Interface mutations in a minibinder against a Roseburia DUF4367 protein

The target is a DUF4367 domain-containing protein from Roseburia.

Target sequence: MQDIINMKLEEYIPLKIIFNKDEEAVEYISYSKDKTSSLEFTVGIKSKLIKRITLLLCKEYSETTNKLVVENFEDRKIILHSDDVECSVFKTILYSNGARIILSDKNSSKYIKMDKVYFGLSDTDDIIEICVCDMSVSELEHLKKELELQ

Starting binder sequence: NLTENERKAIEDIAKLEELTAERAMYREMLDSGKLSKEEKLEVRDIIFDLIAQKQELERRIEQYRQQ

Co-folded model of the target and the binder:
Amino acid sequence: MQDIINMKLEEYIPLKIIFNKDEEAVEYISYSKDKTSSLEFTVGIKSKLIKRITLLLCKEYSETTNKLVVENFEDRKIILHSDDVECSVFKTILYSNGARIILSDKNSSKYIKMDKVYFGLSDTDDIIEICVCDMSVSELEHLKKELELQ
Amino acid sequence: NLTENERKAIEDIAKLEELTAERAMYREMLDSGKLSKEEKLEVRDIIFDLIAQKQELERRIEQYRQQ
Repeated sequence: MQDIINMKLEEYIPLKIIFNKDEEAVEYISYSKDKTSSLEFTVGIKSKLIKRITLLLCKEYSETTNKLVVENFEDRKIILHSDDVECSVFKTILYSNGARIILSDKNSSKYIKMDKVYFGLSDTDDIIEICVCDMSVSELEHLKKELELQ
Repeated sequence: NLTENERKAIEDIAKLEELTAERAMYREMLDSGKLSKEEKLEVRDIIFDLIAQKQELERRIEQYRQQ
């Protein structure tokens, strides 16, 4: 049985992914660019596990008919640095089956999979990109609609 | 006993703690599912401003440590 990512479709929130709804106290870590784009991670203070991912806003986006595929990855826990990050690049690419959120102009050296989300990381575990695969038509339509309303 | 830079760093750390708590409050408000469209947009703008202020303080604190 596949662990179910709960992609919550909320008006004015382009993308919200819930991994865990427990009552653990949380902190927030943001990857953002200029006041135009922000991806936030909700992280358990004790567990250090990512509980939610929220794309609040993303100014730059494009579309492709290609399929998003991540072939080489590790299954392990991801531990984020605790500081907010100012991104030089922030853009979203909509694929036929998913979305790719690019947060850096560097290349990913490895990928870590959590359910249908792949984290592209540098060799120092900075997040380079997030790839969300296997999104439904309604999830993709919602993301596109919310990106257009910005 | 404290240098001017050390006093400034102490003030910046205290402010950072305030900003962190304030941002967490607004983020939980946004996640509550109870906000109207206008409220969501206003809270989002506030969160962006808090993040920017926090990043400036973090940069300044790191500069003091490198000196």

All structures are computed rather than measured, as is every verdict on whether a mutation strengthens, weakens or preserves binding.

Round 1 tests R23T in the binder's first helix. R23 lies against target Y28, hydrogen-bonds to its backbone and forms a salt bridge with target D84. Predicted affinity falls relative to the starting design, which remains the template for further mutation. The variant cannot be placed reliably on the target, perhaps because threonine is too short to replace those contacts.

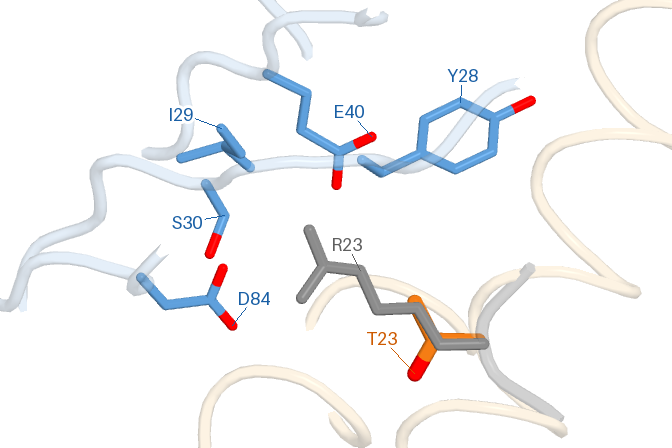
R23T near target Y28, S30, E40 and D84, with the old side chain in gray, the new one in orange and target residues in blue. In every panel, a dashed line is a polar contact in that particular model; the text follows the consensus of the predictions, so the two can differ.

Round 2 combines R23Y/I51T/Q55I. Besides replacing R23, it alters two second-helix residues: I51, which rests on target S30, and Q55, which touches target E86 and hydrogen-bonds to the V85 backbone. The variant is flagged as probably tighter and becomes the template. Y23 packs against target Y28 and E40 and hydrogen-bonds to S30 and E40. T51 only grazes target S30 and S32, while I55 lies against target D84 and E86. Tyrosine's ring and hydroxyl plausibly suit this partly polar strand surface, although the gain cannot be assigned to one mutation.

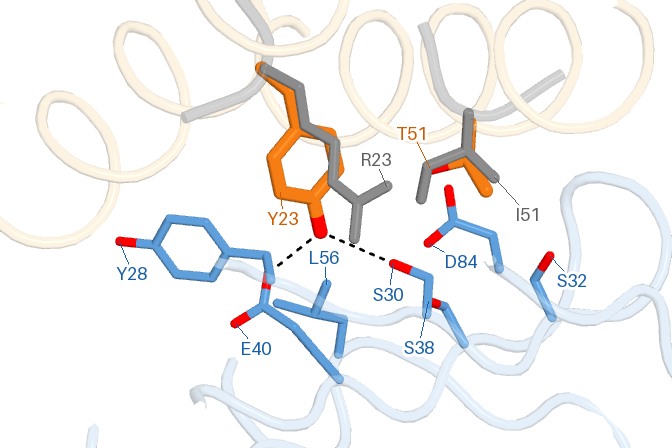
R23Y and I51T with target Y28, S30, S32 and E40.

Round 3 introduces F48Y in the second helix, where F48 contacts target K35, S37, S38 and L57. The model expects greatly diminished binding and finds no dependable pose. Since the only addition is a hydroxyl, the site may lack room for it or a partner to compensate for its burial.

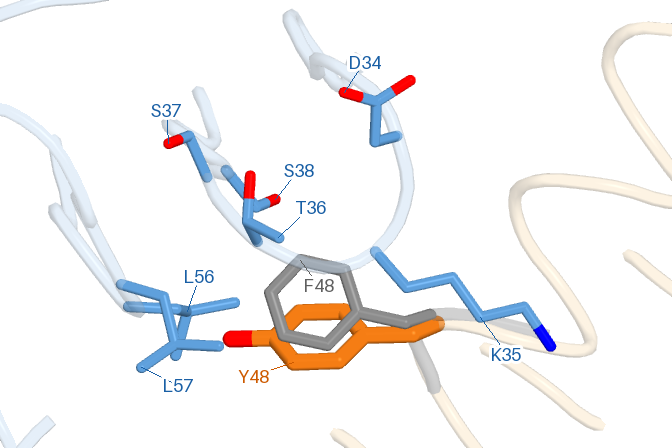
F48Y with target K35, S37, S38 and L57.

Round 4 tests D31E/R44M/E58K. In the first helix, D31 pairs with target K16 but sits near the like-charged E10. In the second, R44 rests on target L57, and E58 contacts the acidic target residues D83 and D84, hydrogen-bonding to the D84 backbone. Predicted binding is judged about equivalent, and the template is kept. E31 retains the K16 salt bridge, M44 touches target L56 and L57, and K58 forms salt bridges with D83 and D84. The improved charge pairing may count for little near solvent, or be offset by the loss of hydrogen bonds from binder positions 23 and 58.

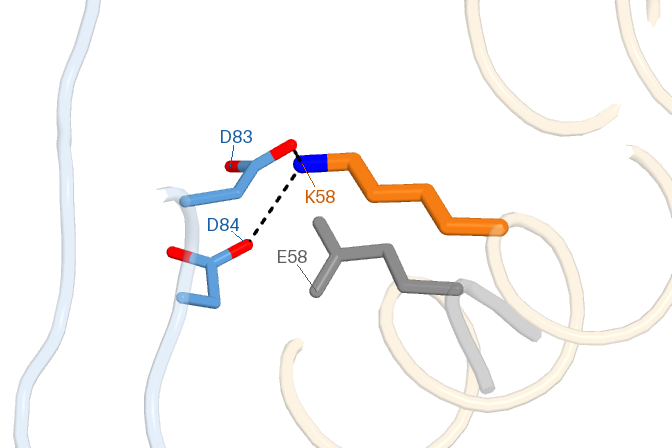
E58K beside target D83 and D84.

Round 5 pairs R44K/K54A, replacing the arginine on target L57 and a second-helix lysine that forms a salt bridge with target D84. Predicted affinity falls sharply, and no reliable complex emerges. Losing the salt bridge seems a likelier cause than exchanging one long basic residue for another, but this round does not separate them.

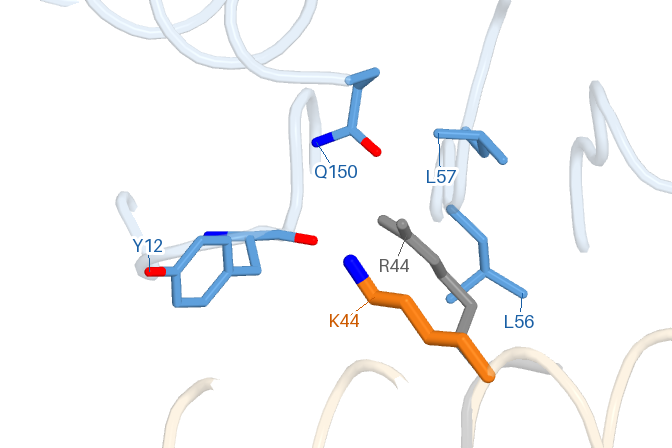
R44K, overlaid on the template's pose, near target Y12, L56 and L57.

Round 6 makes R27L/K37Q/D49S. R27, in the first helix, lies against target Y28 and forms a salt bridge with E40. In the second helix, K37 rests on target Y12 and D49 pairs with target K35. The variant is flagged as probably much looser, with its placement uncertain. Three charges and two salt bridges disappear together, leaving the cause unresolved.

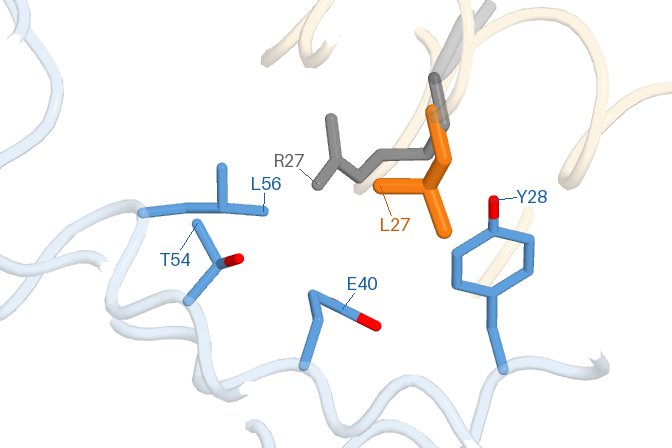
R27L with target Y28, E40, T54 and L56.

Round 7 tests I55H, at the isoleucine lying against target D84 and E86. The model expects diminished binding. H55 keeps both contacts and adds a hydrogen bond to target S32, and binder R59 gains a salt bridge with E86. However, binder Y23 loses its hydrogen bond to target S30, and binder E58 loses touch with D83. The ring may shift the helices unfavorably, though the contacts do not clearly explain the decline.

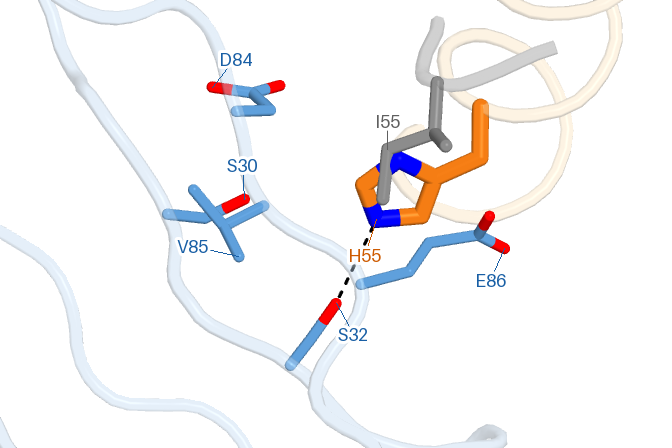
I55H with target S32, D84, V85 and E86.

Round 8 introduces T51W, where threonine makes only glancing contact with target S30 and S32. Predicted binding is judged far worse, and the binder has no convincing pose. Both isoleucine and threonine fit here, so tryptophan probably exceeds the space between the helix and the target strand.

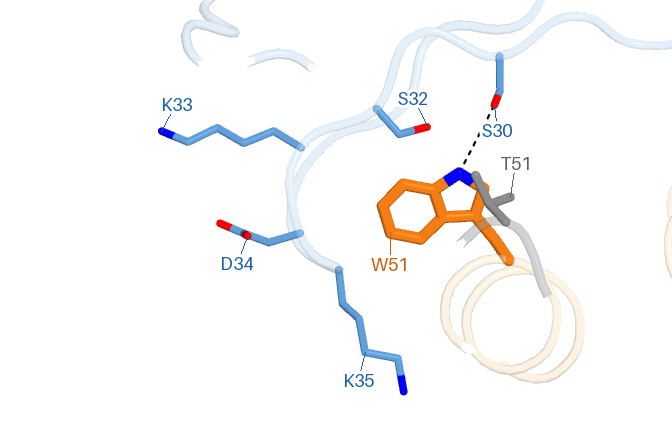
T51W with target S30, S32 and K33.

Round 9 combines R27Y/I55A, altering the residue on target Y28 and E40 and the residue on target D84 and E86. Predicted affinity drops steeply, with no trustworthy binding geometry. Tyrosine may crowd the strands while alanine gives up packing against the loop, and either could account for the result.

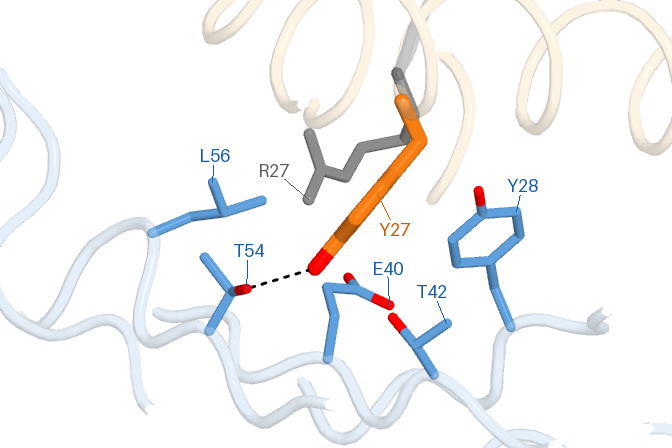
R27Y with target Y28, E40, T42 and T54.

Round 10 tests Y23V/K37F. Y23 links target Y28, S30 and E40, and K37 lies on target Y12. The variant is flagged as probably much looser and does not settle into a reliable pose. Valine cannot make the tyrosine's hydrogen bonds, which offers one explanation; the effect of F37 is not isolated.

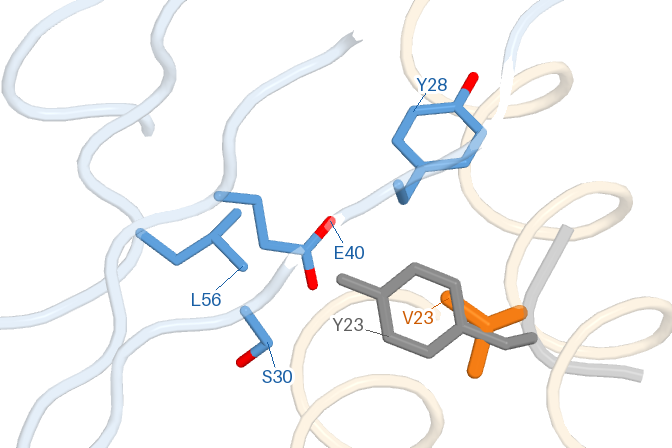
Y23V with target Y28, S30 and E40.

Round 11 makes Y23H/D31F/F48Y, changing the tyrosine bonded to target S30 and E40, the aspartate paired with target K16, and the phenylalanine between target K35 and L57. The model expects greatly diminished binding and cannot position the variant with confidence. F48Y alone gave a similar prediction, so little can be inferred about H23 or F31.

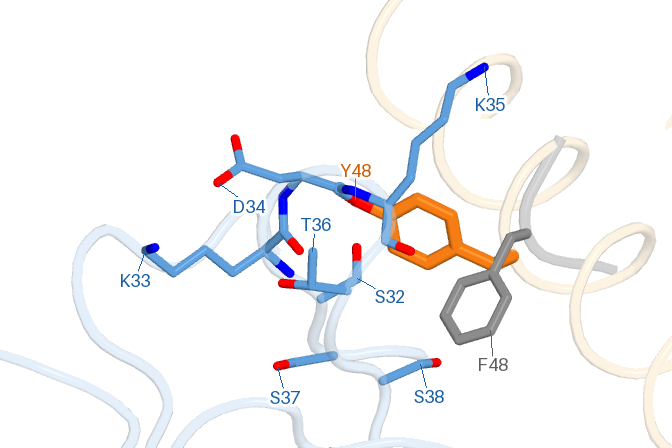
F48Y with target K35, T36, S37 and S38.

Round 12 tests Y23S, exchanging the tyrosine on target Y28, S30 and E40 for a much smaller hydroxyl-bearing residue. Predicted binding is judged far worse. S23 makes no persistent target contact, although neighboring binder A24 now touches target Y28. A hydroxyl apparently helps only if the side chain carries it far enough to reach the strands.

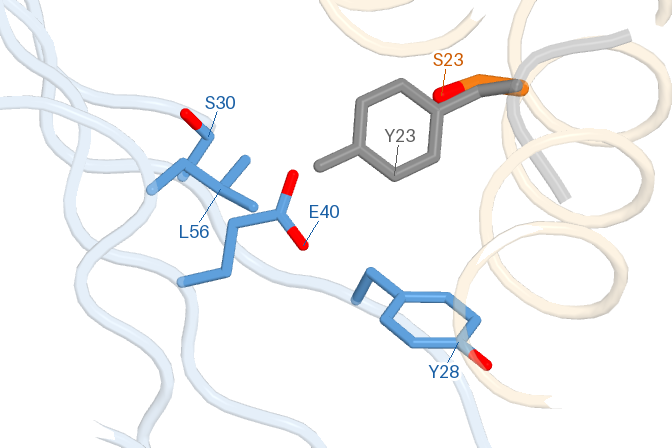
Y23S with target Y28, S30, E40 and L56.

Round 13 combines D31L/K40Y/F48Y. D31 pairs with target K16, K40 in the binder's second helix brushes target E11 and Y12, and F48 contacts target K35, S37, S38 and L57. Predicted affinity falls sharply, and the pose is unresolved. The K16 salt bridge is necessarily lost, but F48Y could again explain the outcome by itself.

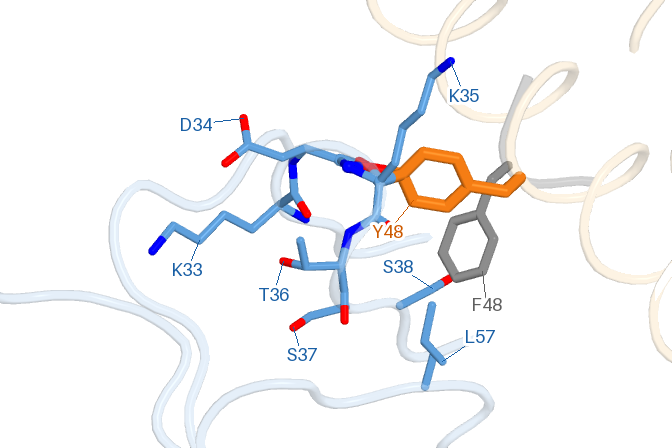
F48Y with target K35, S37, S38 and L57.

Round 14 pairs K40A/R44K, at the binder lysine skimming target E11 and Y12 and the arginine on target L57. The variant is flagged as probably indistinguishable from the template, which is retained. A40 packs against Y12, and K44 hydrogen-bonds to the backbone of target Y12 and L56. Both positions appear tolerant, which points toward K54A as the costly mutation in round 5.

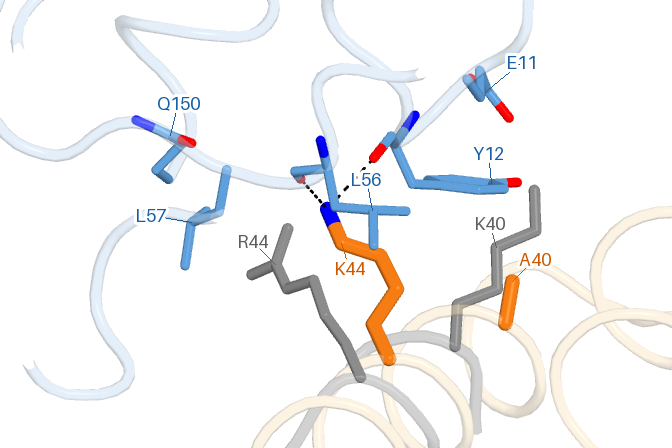
K40A and R44K with target E11, Y12, L56 and L57.

Round 15 introduces Y23L in place of the tyrosine that packs on target Y28 and bonds to S30 and E40. The model expects much weaker binding and yields no credible pose. Leucine offers nonpolar bulk but no hydrogen-bonding group. Together with the threonine and serine variants, this suggests that the position needs both reach and a polar tip, which arginine and tyrosine share.

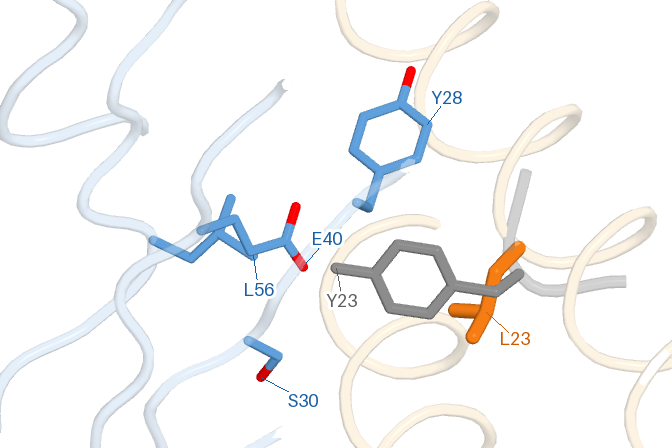
Y23L with target Y28, S30 and E40.

Round 16 tests R27L/F48S/D49F. R27 pairs with target E40, F48 covers the patch from target K35 to L57, and D49 pairs with K35. Predicted binding is judged far worse, with no well-defined complex. Serine probably leaves that patch underfilled, but two salt bridges are also removed, so the contributions cannot be separated.

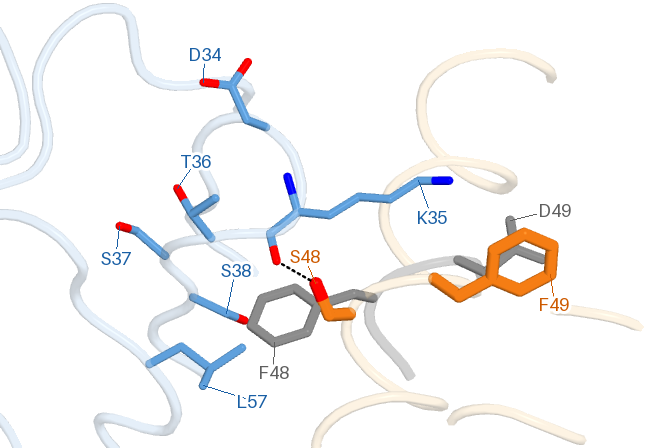
F48S and D49F with target K35, S37, S38 and L57.

Round 17 makes R27M/D49I, replacing the binder's salt-bridge partners for target E40 and K35. Predicted affinity falls. M27 still lies against target Y28 and E40, whereas I49 has no lasting target contact. Binder Y23 loses its packing on E40 and its hydrogen bond to target S30. The decline may reflect this disturbance or the missing K35 salt bridge.

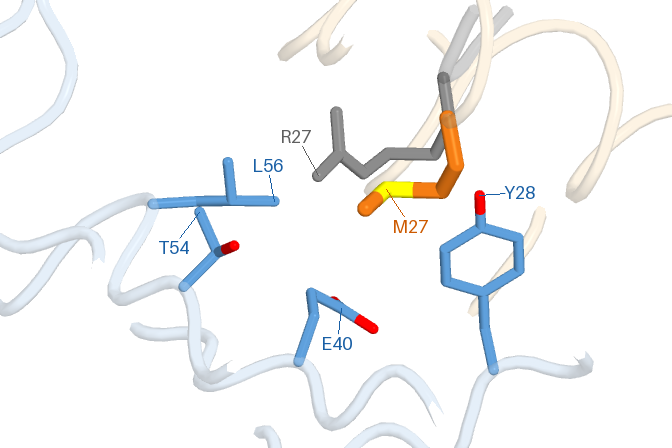
R27M with target Y28, E40, T54 and L56.

Round 18 tests R27A, truncating the arginine that lies on target Y28 and pairs with E40. The variant is flagged as probably tighter and becomes the template. A27 still touches Y28, binder A24 joins it, and binder D31 no longer sits near the like-charged target E10. The salt bridge is thus dispensable in the model. A small residue may let the helix seat better against Y28, consistent with the poorer predictions for leucine, tyrosine and methionine, although each of those came with other mutations.

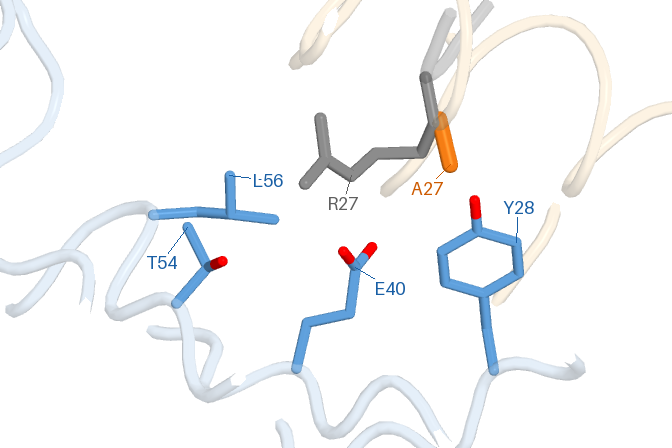
R27A with target Y28, E40, T54 and L56.

Round 19 combines F48I/A52F in the second helix. In this template F48 contacts target K35, T36, S37, S38 and L57, while A52 has no consistent target contact. The model expects improved binding, and both mutations are kept. I48 retains K35, S38 and L57, and binder R44 gains contact with target L56. F52 spreads across target S32, K33, D34, K35 and E86. The ring probably covers previously unused surface, and the smaller isoleucine may make room for it, but neither mutation is tested alone.

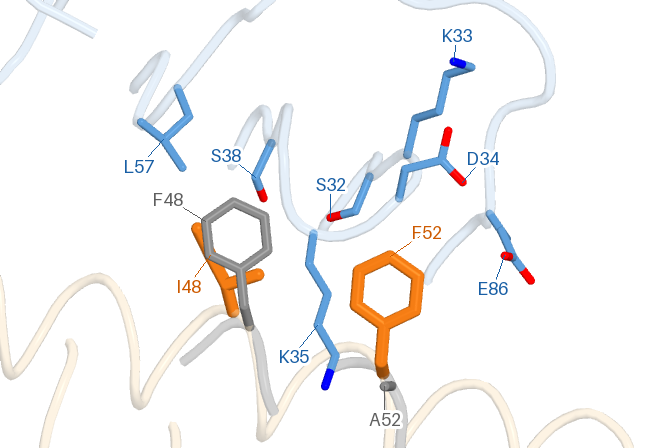
F48I and A52F with target S32, K33, D34, K35, L57 and E86.

The best design overall is the round 19 variant, R23Y/R27A/F48I/I51T/A52F/Q55I. It is predicted to bind far better than the starting design, and its interface is modelled with confidence.

Final binder sequence: NLTENERKAIEDIAKLEELTAEYAMYAEMLDSGKLSKEEKLEVRDIIIDLTFQKIELERRIEQYRQQ

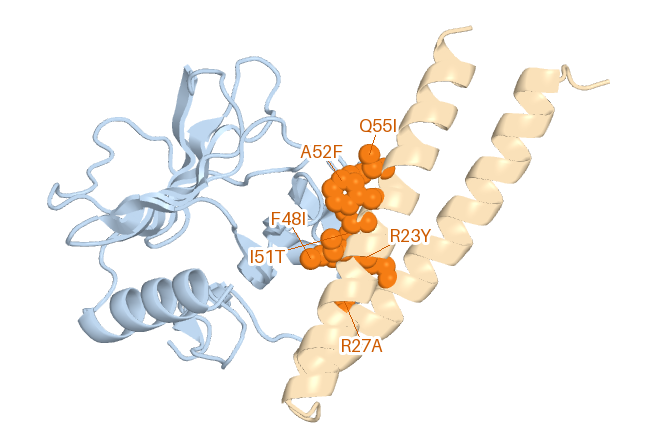
The final complex, with the target in pale blue, the binder in pale orange and side chains that differ from the start as orange spheres.

On the binder's first helix, the predictions favor a long side chain with a polar tip at position 23, particularly a tyrosine that packs on target Y28 and hydrogen-bonds to S30 and E40. Alanines at binder positions 24 and 27 complete the packing against Y28. On the second helix, they favor a nonpolar residue at 48 against target K35, S38 and L57, with isoleucine there and phenylalanine at 52 across the S32 to K35 segment as the best pairing tried. A modest side chain suits binder position 51, and isoleucine at 55 suits target D84 and E86.

The best design also retains salt bridges from binder D31 to target K16 and R52, from binder D49 to target K35 and from binder K54 to target D84, although none is tested in isolation. Binder positions 40, 44 and 58 appear more permissive. The predictions argue against short or purely aliphatic residues at 23, tyrosine at 48, tryptophan at 51, histidine at 55 and, less certainly, bulky replacements at 27. Overall, they reward close fit to the target's strands and adjoining loops more consistently than additional charge pairs.